# Reading side-chain replacements in a nanobody against a HicB antitoxin

The starting design is a 119-residue nanobody with no reliably modelled position on its target, a bacterial HicB family antitoxin from a type II toxin-antitoxin system.

Starting nanobody: EVQLVESGGGLVQPGRSLTLSCAASGFILRKYGMGWYRQAPGKQRELVAAIVAGAILYADSVKGRFTISRDNAKNSIYLQMNSLRPEDTALYYCARIRFLSLYGGLGVWGQGTQVTVSS

Target, possibly one domain of the full protein: MKEIDFVLWQEGKYYVAQCLNVEVSSFGETIDEAIKNLREAVELYLEGENIELQKVDRVMLGKESINV

Folding the sequences together gives this model.
């Protein structure tokens, strides 16, 4: 059993969950649903593969203004 | 090389149906999030439907009328579009989704197939 790191945010009525260790994303109408769906998507992505999960040491969230 | 090729677009009358197809090559489709996006002239590209493993999402504007499906043997996804309306007129893109977003996202995109719903 391996652990994954993820971030989750809301878009309209959906929660989007993004794995940080592999390029897999999923969603749900609740936080718990989005996490469950992400877990299943990552498990399928890794199934039968020898793909190494990228290590994530520290996660920080921030907001920054840009000039555009 | 990763490629997505859409087909099935065309001109249809309101109330009719179309089926869009997207054939994938260079990767095993079922292992990735896949989706249909559309972009009408002068509008932002928007998510129509997504399928990720066993989860399916539809935009509210198409829920109940459109159905996304996946055929793993053919390495393809489909969009069944029923009860078409003029506002469904758009260029429809197949996408392998890297970063899921309702209003765009990041991923690999096909060139698109035009759907025009007009009297």
């Amino acid at each position: 059993m391996k652990e994954i790191d993820f971030v989750l945010w809301q878009e309209g009525k959906y929660y989007v969950a993004q794995c940080l260790n592999v390029e897999v994303s999923s969603f749900g109408e609740t936080i718990d649903e989005a996490i469950k769906n992400l877990r299943e998507a990552v498990e399928l992505y890794l199934e039968g593969e020898n793909i190494e999960l990228q290590k994530v040491d520290r996660v920080m969230l921030g907001k920054e203004s840009i000039n555009v | 090389e990763v490629q997505l090729v859409e087909s099935g677009g065309g001109l249809v009358q309101p109330g009719r149906s179309l089926t869009l197809s997207c054939a994938a090559s260079g990767f095993i489709l079922r292992k990735y999030g896949m989706g249909w996006y559309r972009q009408a002239p002068g509008k932002q590209r928007e998510l129509v439907a997504a399928i990720v493993a066993g989860a399916i999402l539809y935009a509210d504007s198409v829920k109940g009328r459109f159905t996304i499906s996946r055929d793993n043997a053919k390495n393809s996804i489909y969009l069944q579009m029923n009860s078409l309306r003029p506002e469904d007129t758009a260029l429809y893109y197949c996408a392998r989704i890297r970063f899921l977003s309702l209003y765009g996202g990041l991923g690999v995109w096909g060139q698109g197939t035009q759907v025009t719903v007009s009297s």

All structures and changes in binding here are computed, and none has been checked by experiment. Residues are numbered sequentially along each chain, not by an antibody scheme. Each round makes replacements in the parent, the best nanobody so far.

## Round 1

What does L102N, in CDR3, do to the starting design?

It is predicted to be neutral, and the parent stays. A hydrophobic side chain becomes a polar amide of similar size, but neither version settles on the target, so there are no contacts to compare.

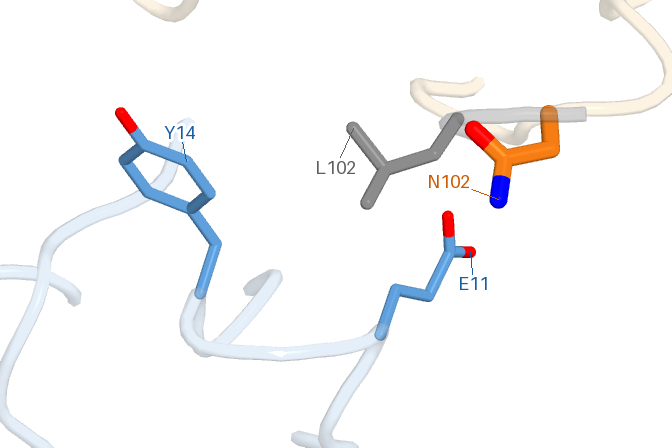
L102N is shown with the old side chain in gray, the new one in orange, and target E11 and Y14 in blue. Each close-up shows one of several predicted models, with close polar atoms joined by dashes; the text follows the consensus of the predictions, so the two can differ.

## Round 2

How does Y32F/A53V/A55L, spanning CDR1 and CDR2, fare?

The combination is predicted to be deleterious and is dropped. It removes a hydroxyl and enlarges two alanines, yet the added hydrophobic character yields no dependable placement. No single replacement can be blamed.

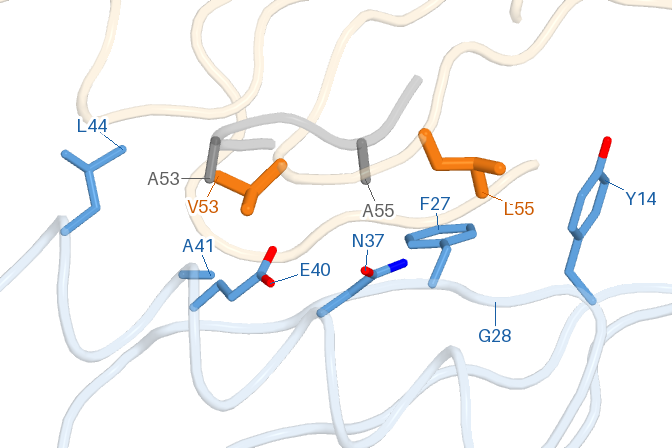
A55L and A53V appear with target residues including F27, N37, E40 and L44.

## Round 3

What follows from V52Y/A53Y/L102K?

This set is predicted to be deleterious, so the parent is unchanged. Neighbouring tyrosines might crowd CDR2, and lysine adds a charge to CDR3, but without a defined interface the cause remains open.

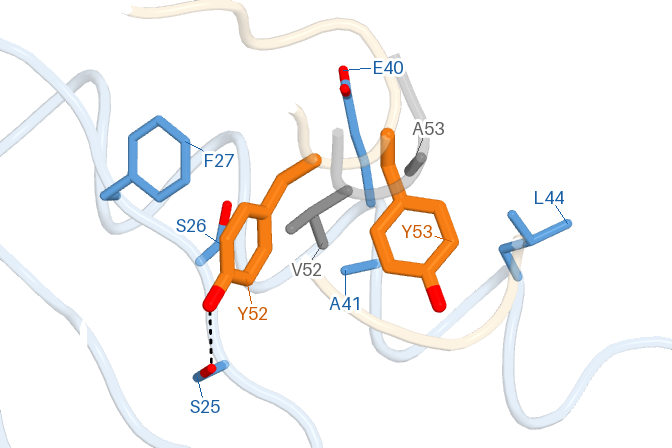
V52Y and A53Y appear with target S25, S26, F27, E40, A41 and L44.

## Round 4

What does A53V do by itself?

Alone, it is predicted to be deleterious and is set aside. There are no trustworthy contacts to consult, but this CDR2 position may have little room, which would also fit rounds 2 and 3.

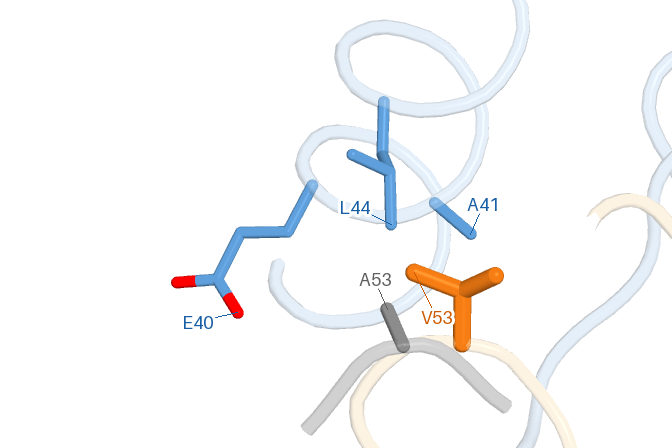
A53V is drawn with target E40, A41 and L44.

## Round 5

How does CDR1 respond to K31H?

The replacement is predicted to be deleterious, and lysine stays. Histidine is shorter and mostly uncharged, so reach or positive charge may matter, although neither design is placed firmly enough to tell.

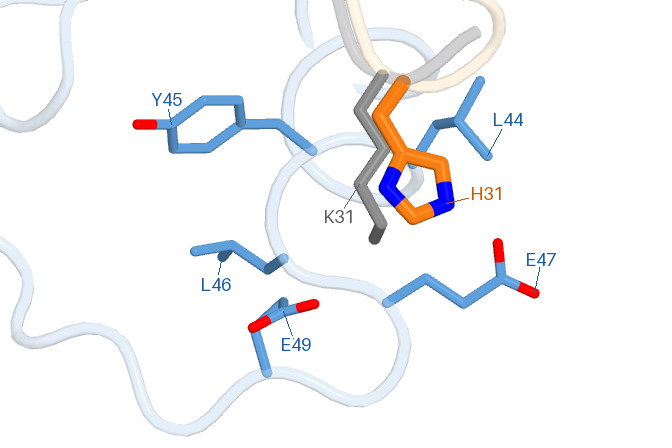
K31H is drawn with target L44, Y45, L46, E47 and E49.

## Round 6

What is the effect of L102I in CDR3?

It is predicted to be neutral and is not kept. Moving the side chain's branch point matters no more than making it polar did, and the binding orientation remains unresolved.

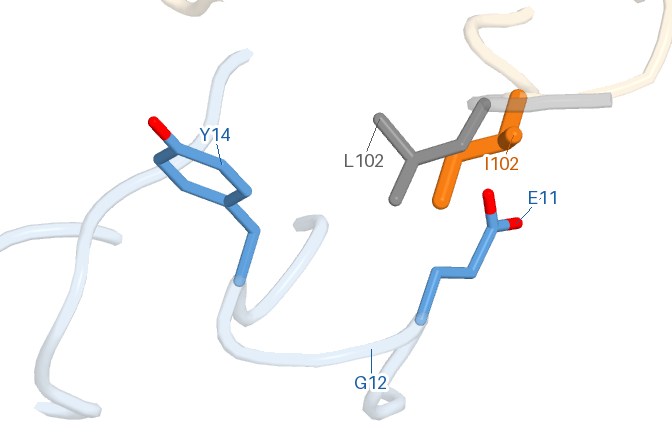
L102I appears with target E11, G12 and Y14.

## Round 7

What happens with G54S in CDR2?

G54S is predicted to be beneficial, and this variant becomes the parent. The nanobody now has a well-defined placement, with its S54 hydrogen bonding to E40 on a target helix. Serine offers the carboxylate a hydroxyl that glycine lacks, and it may also make the loop less flexible.

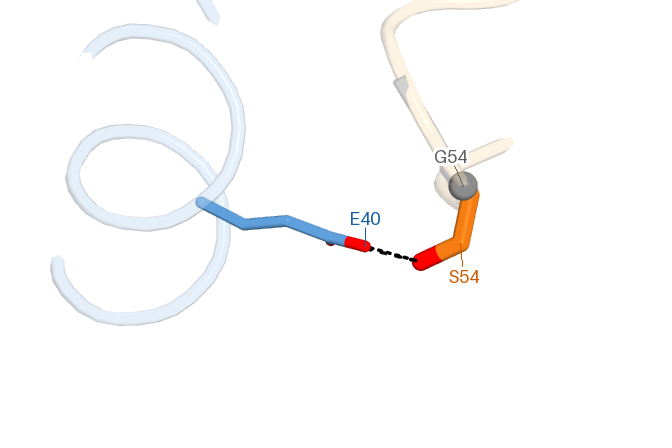
G54S is shown with target E40.

## Round 8

How does A55G/I56T/Y103R, across CDR2 and CDR3, compare with the parent?

It is predicted to be strongly deleterious and is discarded. In the parent, A55 rests against target F27 and N37, while I56 and Y103 only graze target F27 and E11, respectively. The variant has no clear placement. Losing the alanine methyl could remove packing and loosen CDR2, but that replacement is not tested alone.

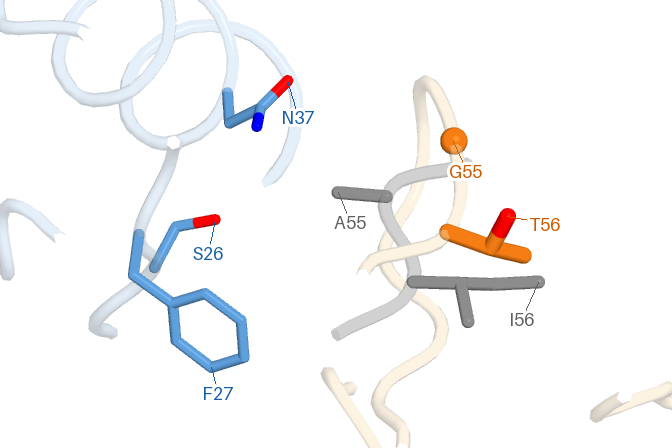
A55G and I56T appear with target S26, F27 and N37.

## Round 9

What does Y58N, at the end of CDR2, change?

The exchange is predicted to be neutral, so the parent keeps tyrosine. Both residues make a backbone hydrogen bond with target Y14, which plausibly explains why the ring is dispensable. Elsewhere, binder K31 stops packing against target Y45, with no evident net cost.

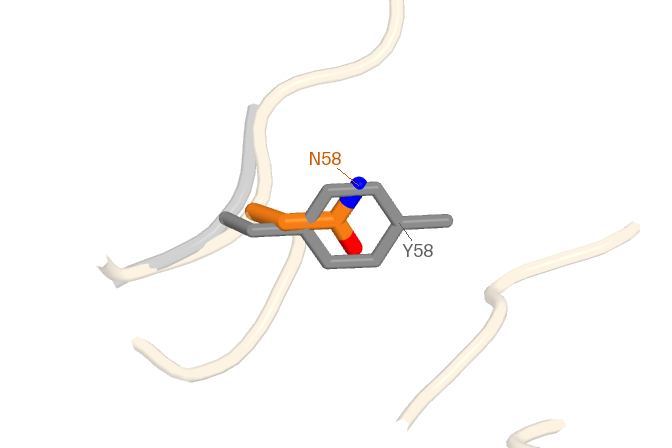
Y58N is shown with no target residue near enough to draw.

## Round 10

What comes of V52Q/S54H/S101R, in CDR2 and CDR3?

Together they are predicted to be deleterious, and none is retained. The parent's V52 lies against target F27, and its S54 and S101 hydrogen bond to target E40 and E11, respectively. The variant's orientation is uncertain. All three side chains grow, so they may no longer fit where compact ones did.

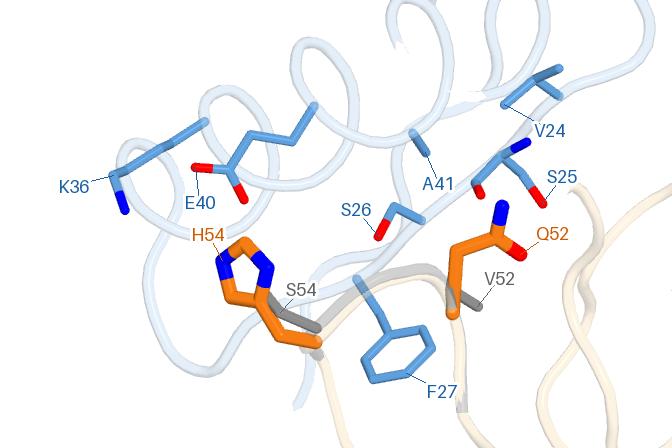
V52Q and S54H appear with target residues including S25, F27, K36 and E40.

## Round 11

How does R98Y in CDR3 affect the design?

It is predicted to be beneficial and is carried forward. Binder R98 packs against target E23 and forms a salt bridge with it, whereas Y98 makes a backbone hydrogen bond with target strand residue S25. Binder F99 also gains packing against target Q18. A small shift of the loop toward the strands may outweigh the lost charge pair.

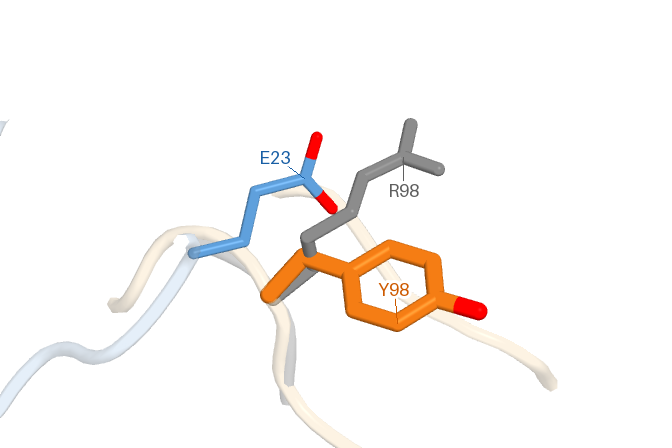
R98Y is shown with target E23.

## Round 12

What about F99Y, one position along?

The extra hydroxyl is predicted to be neutral, and phenylalanine stays. Binder F99 touches target W9 and Q18, while Y99 keeps only the Q18 contact. The contacts do not explain why that loss costs so little.

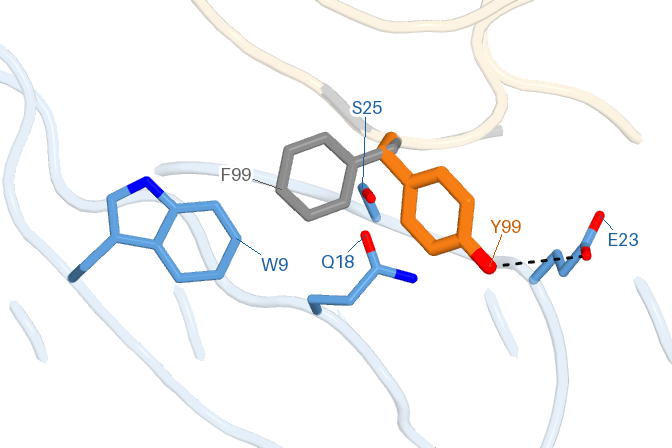
F99Y appears with target W9, Q18, E23 and S25.

## Round 13

What results from K31L/A55F/Y98H, one replacement in each CDR?

The trio is predicted to be strongly deleterious, and the parent stands. The parent's K31 packs against target Y45, hydrogen bonds to the backbone of target E47 and forms a salt bridge with target E49. Its A55 meets target F27 and N37, and its Y98 has the backbone bond to target S25.

The variant cannot be placed reliably. Leucine lacks lysine's charged amine, and phenylalanine may overfill alanine's space, but the three effects cannot be separated.

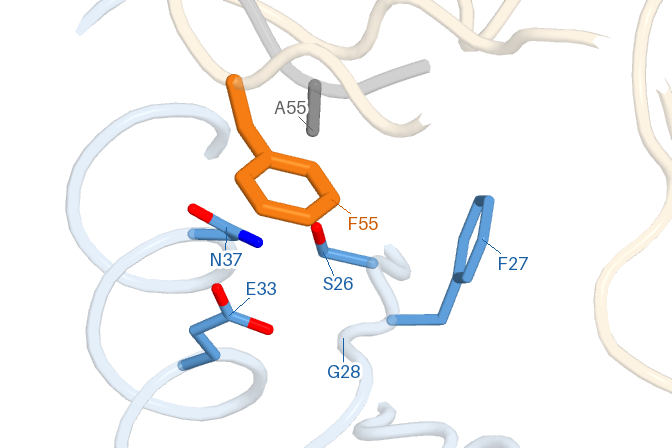
A55F appears with target S26, F27, G28, E33 and N37.

## Round 14

What results from G33L/L57A/Y98R, again one in each CDR?

This combination is predicted to be strongly beneficial and becomes the parent. Binder G33 has no steady target contact, whereas L33 packs against target S25 and F27. Binder A57 touches target Y14 and F27, as leucine did, and R98 trades the backbone bond to target S25 for its earlier salt bridge with target E23.

Elsewhere, binder V52 gains packing with target S26, and binder L100 with target Y14. Lost are the packing of binder F99 against target Q18, the backbone bond of binder L100 to target S25, and the hydrogen bond of binder S101 to target E11. Fuller coverage of the target's aromatic strand surface may explain the gain, though no replacement earns the credit alone.

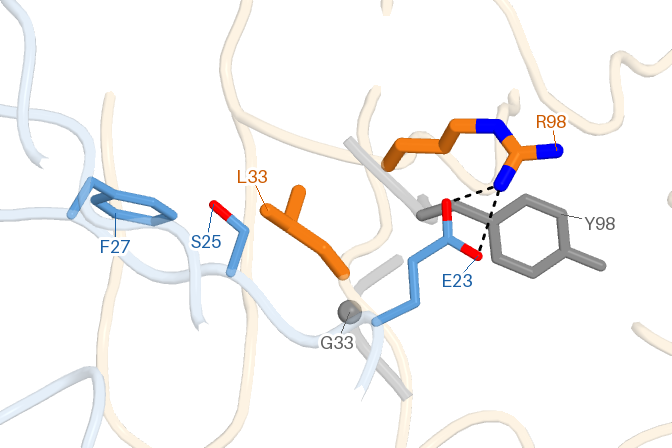
Y98R and G33L appear with target E23, S25 and F27.

## Round 15

How does Y32W/L33H/L102F, in CDR1 and CDR3, perform?

It is predicted to be strongly deleterious and is not adopted. In the parent, Y32 leans on target Y45, L33 covers target S25 and F27, and L102 meets target E11 through packing and a backbone hydrogen bond. The variant loses its defined placement, perhaps because larger rings crowd these sites or polar histidine suits target F27 poorly.

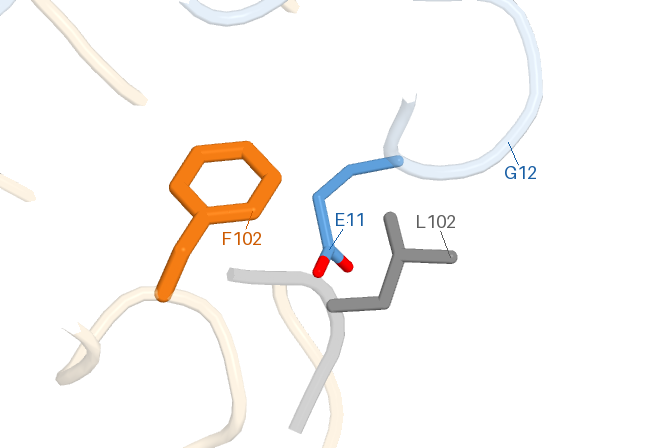
L102F, with the variant laid onto the parent's pose, appears with target E11 and G12.

## Round 16

What does F99P do to CDR3?

Proline here is predicted to be strongly deleterious, so the parent is retained. Binder F99 packs against target W9, while the variant has no settled orientation. Because F99Y gave up that contact harmlessly in an earlier parent, the likelier causes are proline's constrained backbone, its missing amide hydrogen or the loss of aromatic bulk.

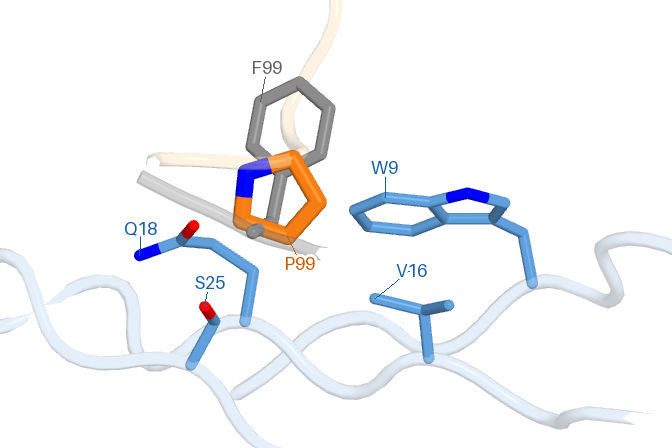
F99P appears with target W9, V16, Q18 and S25.

## What the target wants from a binder

The best design comes from round 14 and differs from the start by G33L/G54S/L57A. It is predicted to be far better than the start, with a confidently modelled interface.

Its sequence: EVQLVESGGGLVQPGRSLTLSCAASGFILRKYLMGWYRQAPGKQRELVAAIVASAIAYADSVKGRFTISRDNAKNSIYLQMNSLRPEDTALYYCARIRFLSLYGGLGVWGQGTQVTVSS

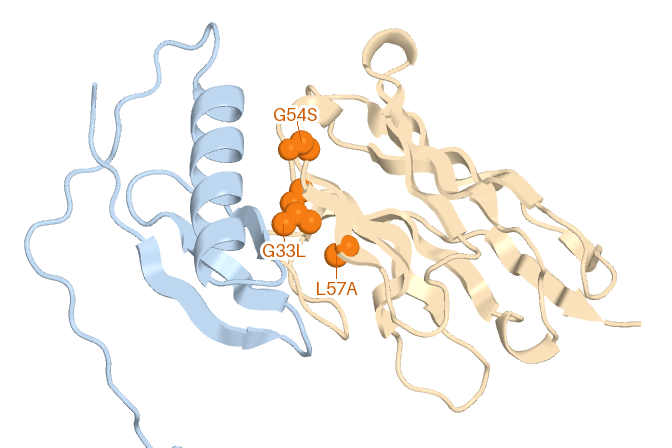
The whole final complex shows the target in pale blue, the binder in pale orange and the side chains that differ from the start as orange spheres.

The predictions favor aliphatic side chains over the target's strands. Binder L33, V52, A55, A57 and L100 all meet target F27, and the last two also reach target Y14. Beside target helix residue E40, they favor small residues: alanine at binder position 53 and a hydrogen-bonding serine at 54.

Around this core, the model pairs opposite charges. Binder R30, K31, D60, K63 and R98 meet target E47, E49, K13, E29 and E23, respectively, although binder K63 also lies near the like-charged target K13. Single replacements support lysine at 31 but show no need for arginine at 98, where tyrosine does better in an earlier parent. Binder Y32 and F99 add aromatic packing against target Y45 and W9, while binder 58 and 102 make backbone bonds and each tolerate asparagine in an earlier parent.

The predictions argue against valine at binder position 53, histidine at 31 and especially proline at 99. They also disfavor glycine or bulky residues at 55, larger polar residues at 52 and 54, and histidine at 33, though that evidence comes only from combined replacements.